# A nanobody against a bacterial plasmid stabilization protein

A glutamate sits among leucines and an isoleucine on a helix of our target, a bacterial plasmid stabilization protein, with lysines and arginines elsewhere in the site. What should a nanobody offer such a surface? Every verdict on binding here, like every structure, comes from computation rather than measurement.

The target: MNYEVELAPPAQKDLDAFRGKLLAKFETLILALSDNPRPRHSKKLSGGGSNWRIRSGAYRILYEIDEKRKTVRVYRIAHRKDVYK

The starting nanobody: EVQLVESGGGLVQPGGSLRLSCAASGRPLSGLAMAWYRQAPGKGRELVAGILIFGKTEYADSVKGRFTISRDNAKNTLYLQMNSLRPEDTAVYYCVAWEAILDEYDDDKYEYQQYWGQGTLVTVSS

Co-folded model of the target and the binder:
Amino acid sequence: MNYEVELAPPAQKDLDAFRGKLLAKFETLILALSDNPRPRHSKKLSGGGSNWRIRSGAYRILYEIDEKRKTVRVYRIAHRKDVYK
Amino acid sequence: EVQLVESGGGLVQPGGSLRLSCAASGRPLSGLAMAWYRQAPGKGRELVAGILIFGKTEYADSVKGRFTISRDNAKNTLYLQMNSLRPEDTAVYYCVAWEAILDEYDDDKYEYQQYWGQGTLVTVSS
Repeated sequence: MNYEVELAPPAQKDLDAFRGKLLAKFETLILALSDNPRPRHSKKLSGGGSNWRIRSGAYRILYEIDEKRKTVRVYRIAHRKDVYK
Repeated sequence: EVQLVESGGGLVQPGGSLRLSCAASGRPLSGLAMAWYRQAPGKGRELVAGILIFGKTEYADSVKGRFTISRDNAKNTLYLQMNSLRPEDTAVYYCVAWEAILDEYDDDKYEYQQYWGQGTLVTVSS
């Protein structure tokens, strides 16, 4: 069952920093969450709610899953050093 | 694997309009970042307009406000609406698509594929 994937405004702004092959990879990873919001290499984040991340190189894509609405909301794309700040 | 076929080029007077189409086959264009490039005689290829998987668009400064990129996922077709055409817009226009193919096991690994159409000629002349 497919999830609707949306980009929150901060994630849309984060994507603006990328070009070329890396941008294509990030968008493809995000789109794939529609088919599988918990891919093999995903990790559920602590702190309550249904917050998840997938990684790509030095970067993390942060998202939340709403099972009631069948949506995935990507809210950050950040360098791993910045994820916990 | 993805085939792209452009159409809609032709001869038009300055100030006129054309709409270019790019029919995609082989896979849905909704999963692809796409763009229009152009190449004028004696020049290199240059980006005209791009559209990302999630809908963000980008335009060359020389065409902003005159050209509009769009796509129709149901028809699997990318469009370029070109208004207020100028002689310097004369070029062969190419449809381009990019596909990132993710590795199932290594999240740092992926393949990057680029597909080009044959091009359609736009001539802007009196």

Numbering is sequential along each chain, not by an antibody scheme. Initially, the binder's CDR2 loop gathers around that glutamate, target Glu27, while CDR3 reaches from target Lys21 to Arg55. All replacements are in the binder, and each mutant is built on and compared with the reference, the best design so far.

## The helix around Glu27

Should serine in place of Leu52, together with valine in place of Ala100, be avoided? No, the pair greatly boosts predicted binding. Leu52 lay against target Leu23 and Glu27, whereas serine hydrogen-bonds to the glutamate. Valine extends alanine's contact with target Ala24 to Lys25 and Thr28. A polar partner for the acid and fuller coverage of the helix may both help. This mutant becomes the reference.

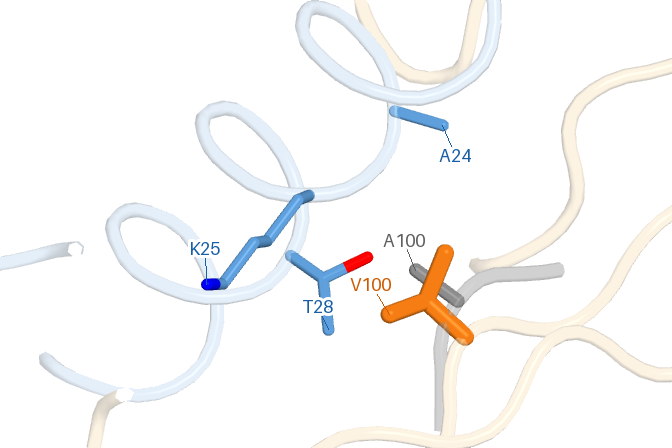
Valine in place of Ala100 beside target Ala24, Lys25 and Thr28, with the old side chain gray, the new one orange and target residues blue. Here and below, any dashes link polar atoms that lie close in one sampled model; the text goes by what most predictions agree on, which may be fewer bonds.

Would glycine in place of both Phe54 and Asp107 be expected to raise or lower binding? Lower it, by a lot. Position 54 keeps its backbone hydrogen bond to target Glu27 but loses the ring's contacts, including target Leu7, Leu15 and Ile30. Position 107 loses its salt bridge to target Arg55. Uncovering the hydrophobic patch is probably costly, though the effects are not separated.

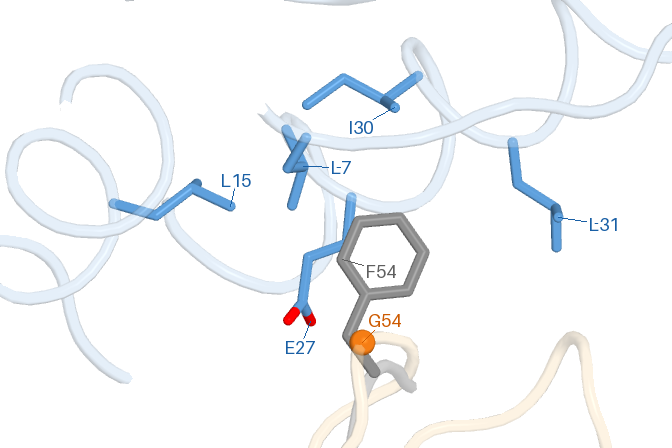
Glycine in place of Phe54, with target Leu7, Leu15, Glu27, Ile30 and Leu31.

How does a mutant with proline in place of Ile53 and valine in place of Tyr110 fare? Far worse, in the prediction. Proline has no amide hydrogen, and position 53's backbone hydrogen bond to target Glu27 disappears. Valine still touches target Lys25, as tyrosine did, so suspicion falls mainly on proline.

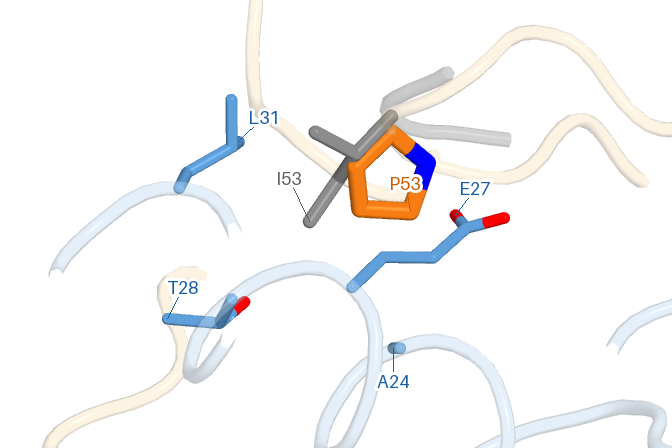
Proline in place of Ile53, with target Ala24, Glu27, Thr28 and Leu31.

## CDR3 and the basic residues

Is a mutant with tryptophan in place of Tyr105 and aspartate in place of Tyr112 worse than the reference? Yes, its modelled binding is much weaker. Tryptophan preserves the contact with target Arg40, while aspartate trades packing against target Lys21 for a salt bridge. An exposed charge pair may poorly repay the loss of a ring.

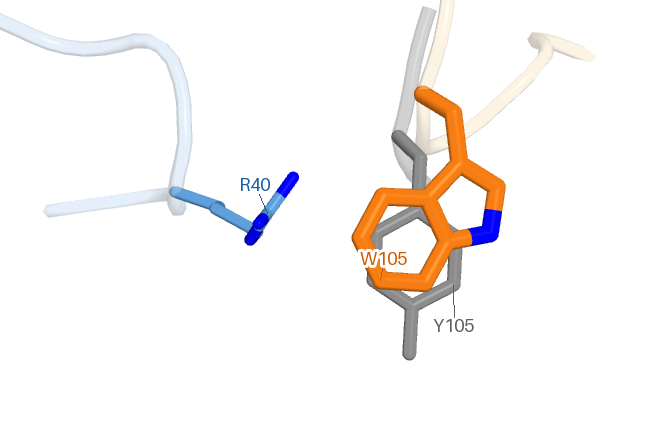
Tryptophan in place of Tyr105, beside target Arg40.

Up, down or flat: where does predicted binding go with lysine in place of Leu102 and histidine in place of Tyr112? Sharply down. Lysine keeps leucine's contact with target Leu29 but loses Thr28, and histidine still meets target Lys21. Binder Tyr105 also slips off target Arg40. A positive charge may suit this basic surface poorly, and the smaller ring could contribute.

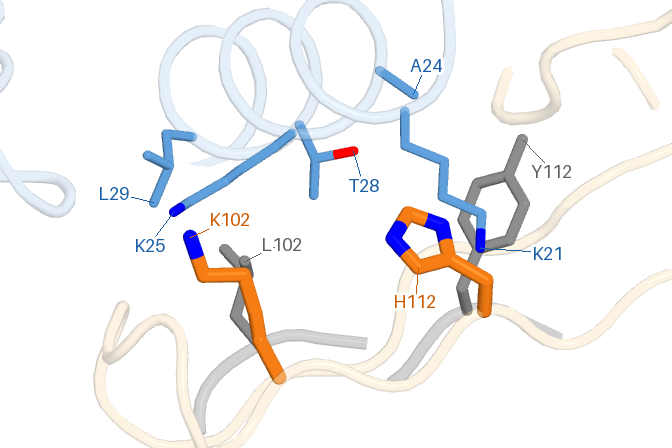
Lysine in place of Leu102 and histidine in place of Tyr112, with target Lys21, Thr28 and Leu29.

Should we avoid phenylalanine in place of Ile53 combined with aspartate in place of Tyr112? Yes, computed binding drops steeply. The original residues touched target Glu27 and Lys21 respectively, but the mutant cannot be placed reliably on the target, so contacts offer no explanation.

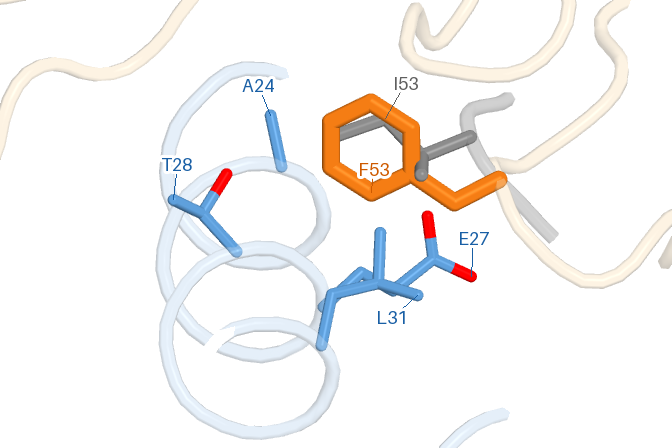
Phenylalanine in place of Ile53, with target Ala24, Glu27, Thr28 and Leu31.

Would tryptophan in place of Tyr105, with arginine in place of Tyr112, raise or lower predicted binding? Lower it considerably. Tryptophan stays against target Arg40 and adds a backbone hydrogen bond to target His41. Arginine still touches target Lys21 but brings like charges together. Repulsion may contribute, yet aspartate also fared badly here, suggesting that the missing tyrosine, or the shared tryptophan, matters more.

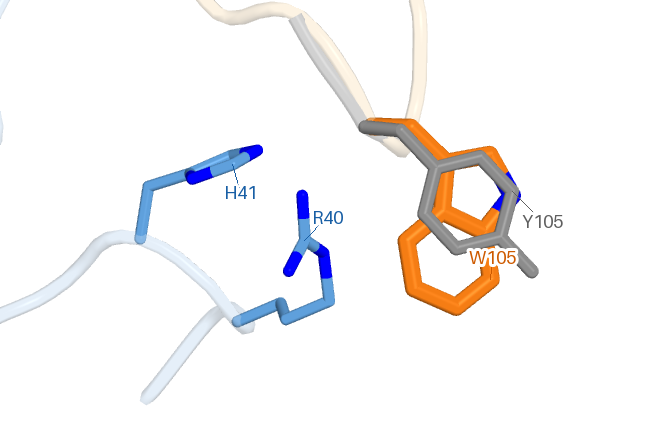
Tryptophan in place of Tyr105, beside target Arg40 and His41.

How does the design fare with leucine in place of Trp98 and proline in place of Asp107? It is predicted to fare better. Tryptophan had no steady target contact, whereas leucine rests against target Lys21. Proline gives up the salt bridge to target Arg55 but remains against it and His41. New packing or a stiffer loop could explain the gain, and both replacements enter the reference.

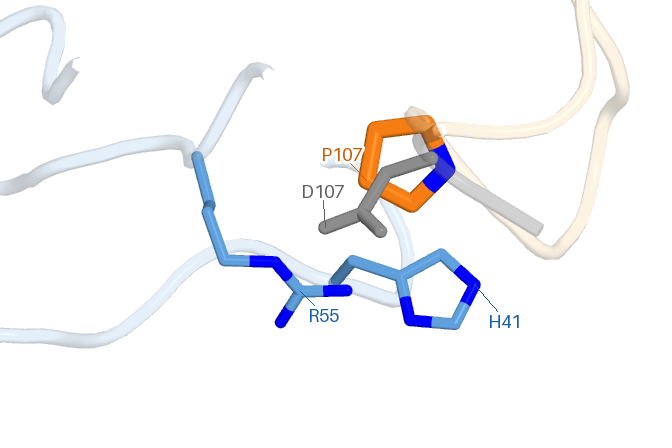
Proline in place of Asp107, beside target His41 and Arg55.

Is the mutant with glutamate in place of Gln114 a worse binder? No, it is computed to be comparable. Either side chain only grazes target Lys21, probably too lightly for charge to matter. The reference keeps glutamine.

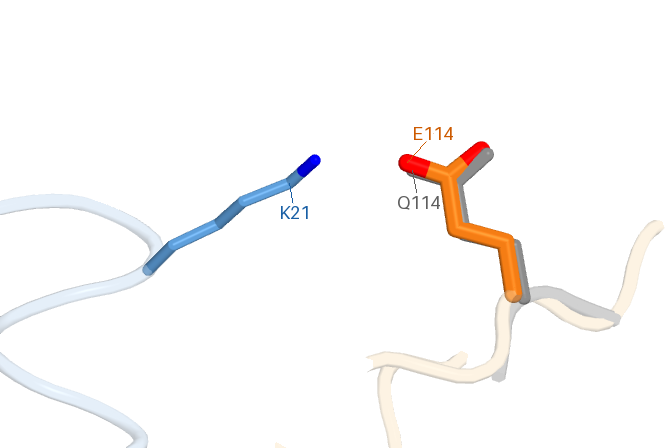
Glutamate in place of Gln114, near target Lys21.

Up, down or flat: what do lysine in place of Glu104 and tryptophan in place of Tyr110 do to binding? The prediction is flat. Position 104 stays at the fringe, brushing target His41. Tryptophan touches target Lys21 as well as Lys25, without evident net benefit. Neither replacement is kept.

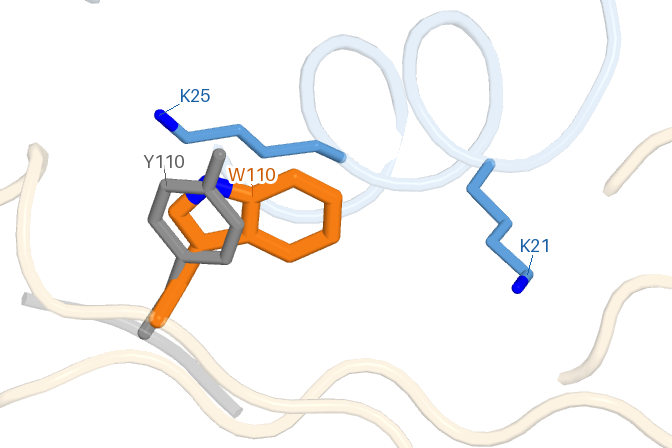
Tryptophan in place of Tyr110, beside target Lys21 and Lys25.

Should alanine in place of Tyr110 be avoided? No, it improves predicted binding. Alanine still reaches target Lys25, binder Pro107 gains contact with target Leu29 and Ser56, and binder Glu104 settles against target Arg40. Binder Asp108 loses a salt bridge to target Arg55, but removing the ring may let the loop sit better overall. This mutant becomes the reference.

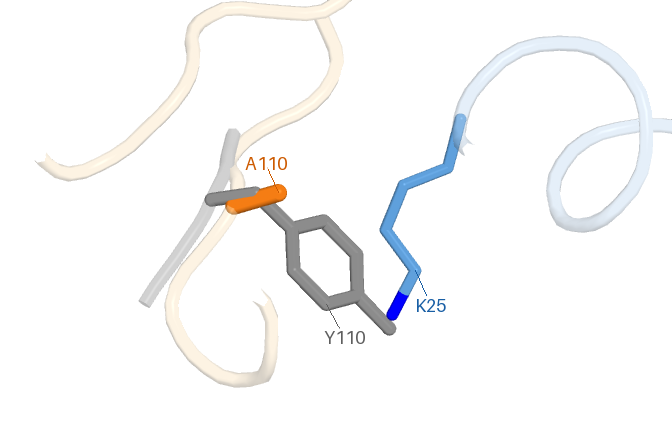
Alanine in place of Tyr110, beside target Lys25.

## The surface around Leu29

Would serine in place of Leu102 and glycine in place of Tyr112 be expected to raise or lower binding? Lower it greatly. Serine hardly reaches target Thr28 and Leu29, which leucine covered, and glycine loses tyrosine's hold on target Lys21 and Lys25. Lost packing at either position could be responsible.

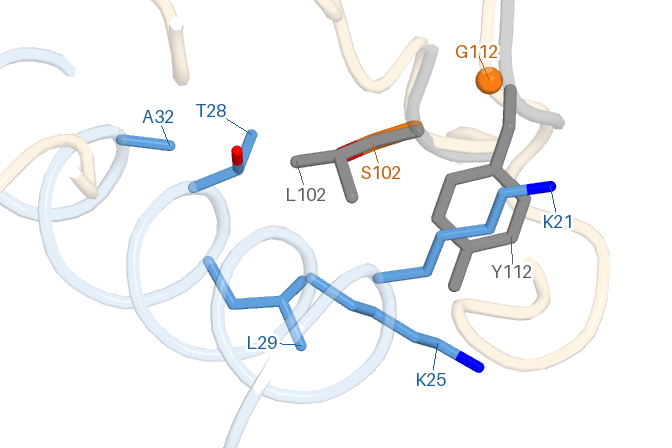
Serine in place of Leu102 and glycine in place of Tyr112, with target Lys21, Lys25, Thr28 and Leu29.

How does a mutant with isoleucine in place of Leu102 and leucine in place of Pro107 fare? Worse, as modelled. Isoleucine retains target Thr28 and Leu29, while position 107 exchanges target Ser56 for target Ile54. Elsewhere, binder Asp108 loses its salt bridge to target Lys25, and binder Leu98 leaves target Lys21. Perhaps the loop shifts without proline's constraint.

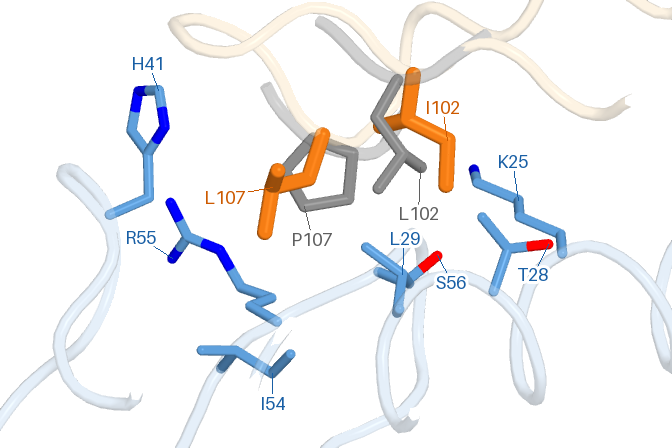
Leucine in place of Pro107 and isoleucine in place of Leu102, with target Thr28, Leu29, His41, Ile54 and Ser56.

Is binding worse with threonine in place of Ile53 and arginine in place of Pro107? Yes, it is predicted to be far worse. Threonine holds target Glu27 but loses Thr28. Arginine keeps only target Leu29, giving up target His41, Ser56 and the backbone hydrogen bond to Lys25. A long cation plausibly fits badly in this basic neighborhood.

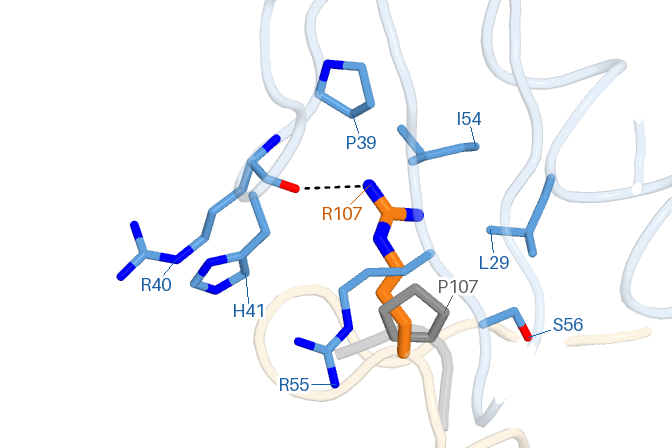
Arginine in place of Pro107, with target Leu29, Arg40, His41, Arg55 and Ser56.

## The Arg40 loop and the helix face

Up, down or flat: how does aspartate in place of Glu104 affect computed binding? Flat. The shorter acid loses its packing and salt bridge with target Arg40, while binder Tyr105 gains a hydrogen bond to that arginine. The bridge seems either dispensable or compensated, and the reference keeps glutamate.

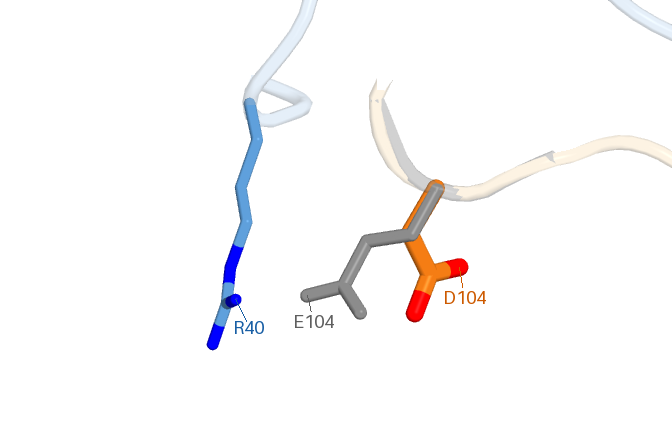
Aspartate in place of Glu104, near target Arg40.

Should asparagine in place of Val100, with glutamate in place of Tyr112, be avoided? Yes, predicted binding drops. Asparagine loses valine's contact with target Ala24. Glutamate forms a salt bridge with target Lys21 but no longer covers Lys25. This stretch of helix appears to favor nonpolar packing over added polarity.

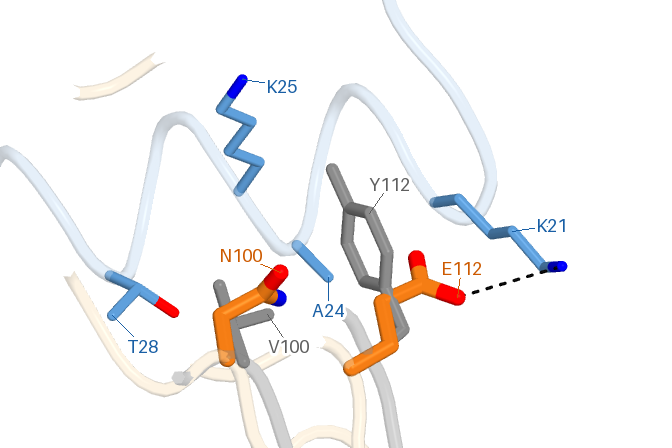
Asparagine in place of Val100 and glutamate in place of Tyr112, with target Lys21, Ala24, Lys25 and Thr28.

Would aspartate in place of Tyr105 be expected to raise or lower binding? Neither, most likely. Packing against target Arg40 gives way to a salt bridge with it, apparently an even trade. The reference keeps tyrosine.

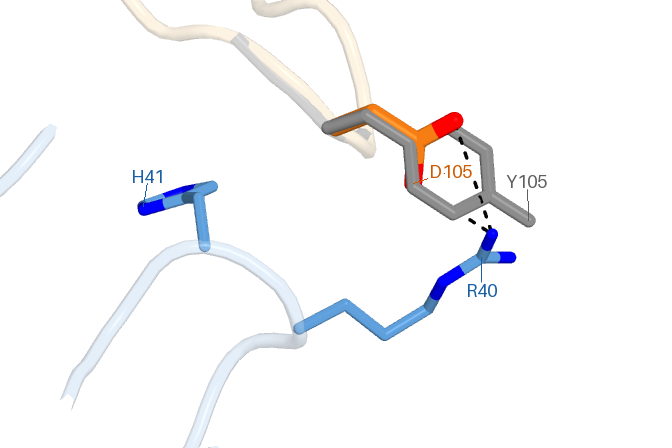
Aspartate in place of Tyr105, with target Arg40 and His41.

How does the design fare with lysine in place of Ile53 and glutamine in place of Leu98? It is predicted to fare worse. Lysine keeps the backbone bond to target Glu27, touches Leu31 and swaps packing against Thr28 for a hydrogen bond. Glutamine only skims target Lys21, where leucine rested. Either loss of a hydrophobic side chain could account for the decline.

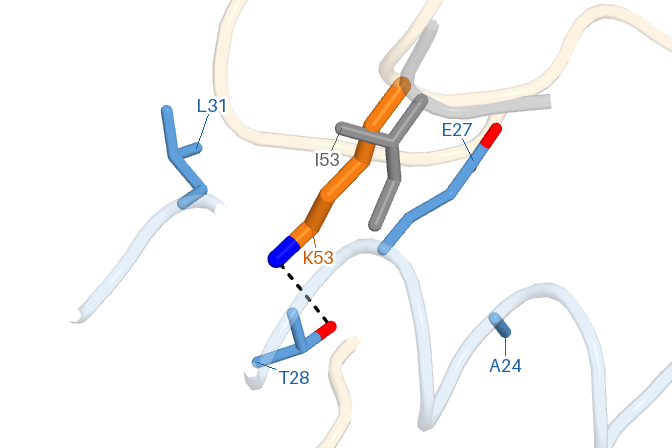
Lysine in place of Ile53, with target Ala24, Glu27, Thr28 and Leu31.

## The whole interface

Which mutant ranks highest? The one carrying Ser52, Leu98, Val100, Pro107 and Ala110. Its interface is modelled with confidence, and it is predicted to bind far better than the start.

Its sequence: EVQLVESGGGLVQPGGSLRLSCAASGRPLSGLAMAWYRQAPGKGRELVAGISIFGKTEYADSVKGRFTISRDNAKNTLYLQMNSLRPEDTAVYYCVALEVILDEYDPDKAEYQQYWGQGTLVTVSS

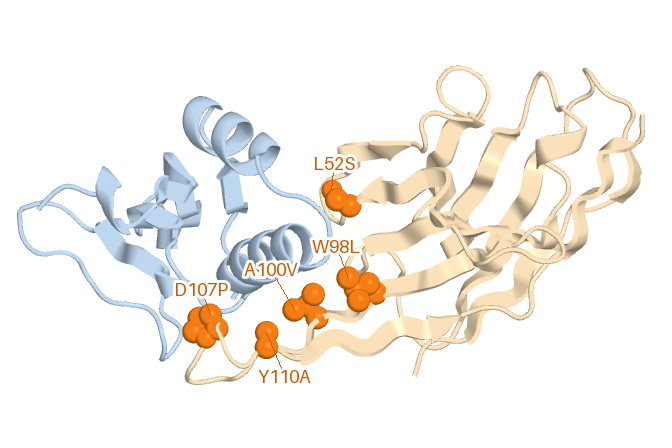
The final complex, with the target pale blue, the binder pale orange and side chains that differ from the start as orange spheres.

So what does this target want? In the binder's CDR2, the predictions favor a small hydrogen-bonding residue at 52, isoleucine at 53 with its backbone free to bond to target Glu27, and phenylalanine at 54 over target Leu7, Leu15 and Ile30. In CDR3, they favor aliphatic side chains at 98, 100 and 102 along the helix, proline at 107, a small residue at 110, and tyrosine at 112 against target Lys21 and Lys25. Of these preferences, only alanine at 110 is tested alone; the others are inferred from pairs.

Binder positions 104, 105 and 114 look more tolerant. The predictions disfavor mutants that strip away the rings at 54 or 112, put proline at 53, or exchange the helix-facing hydrophobic residues for polar or charged ones. Although the site is rich in positive charge, no mutant that introduces an acid is predicted to bind better.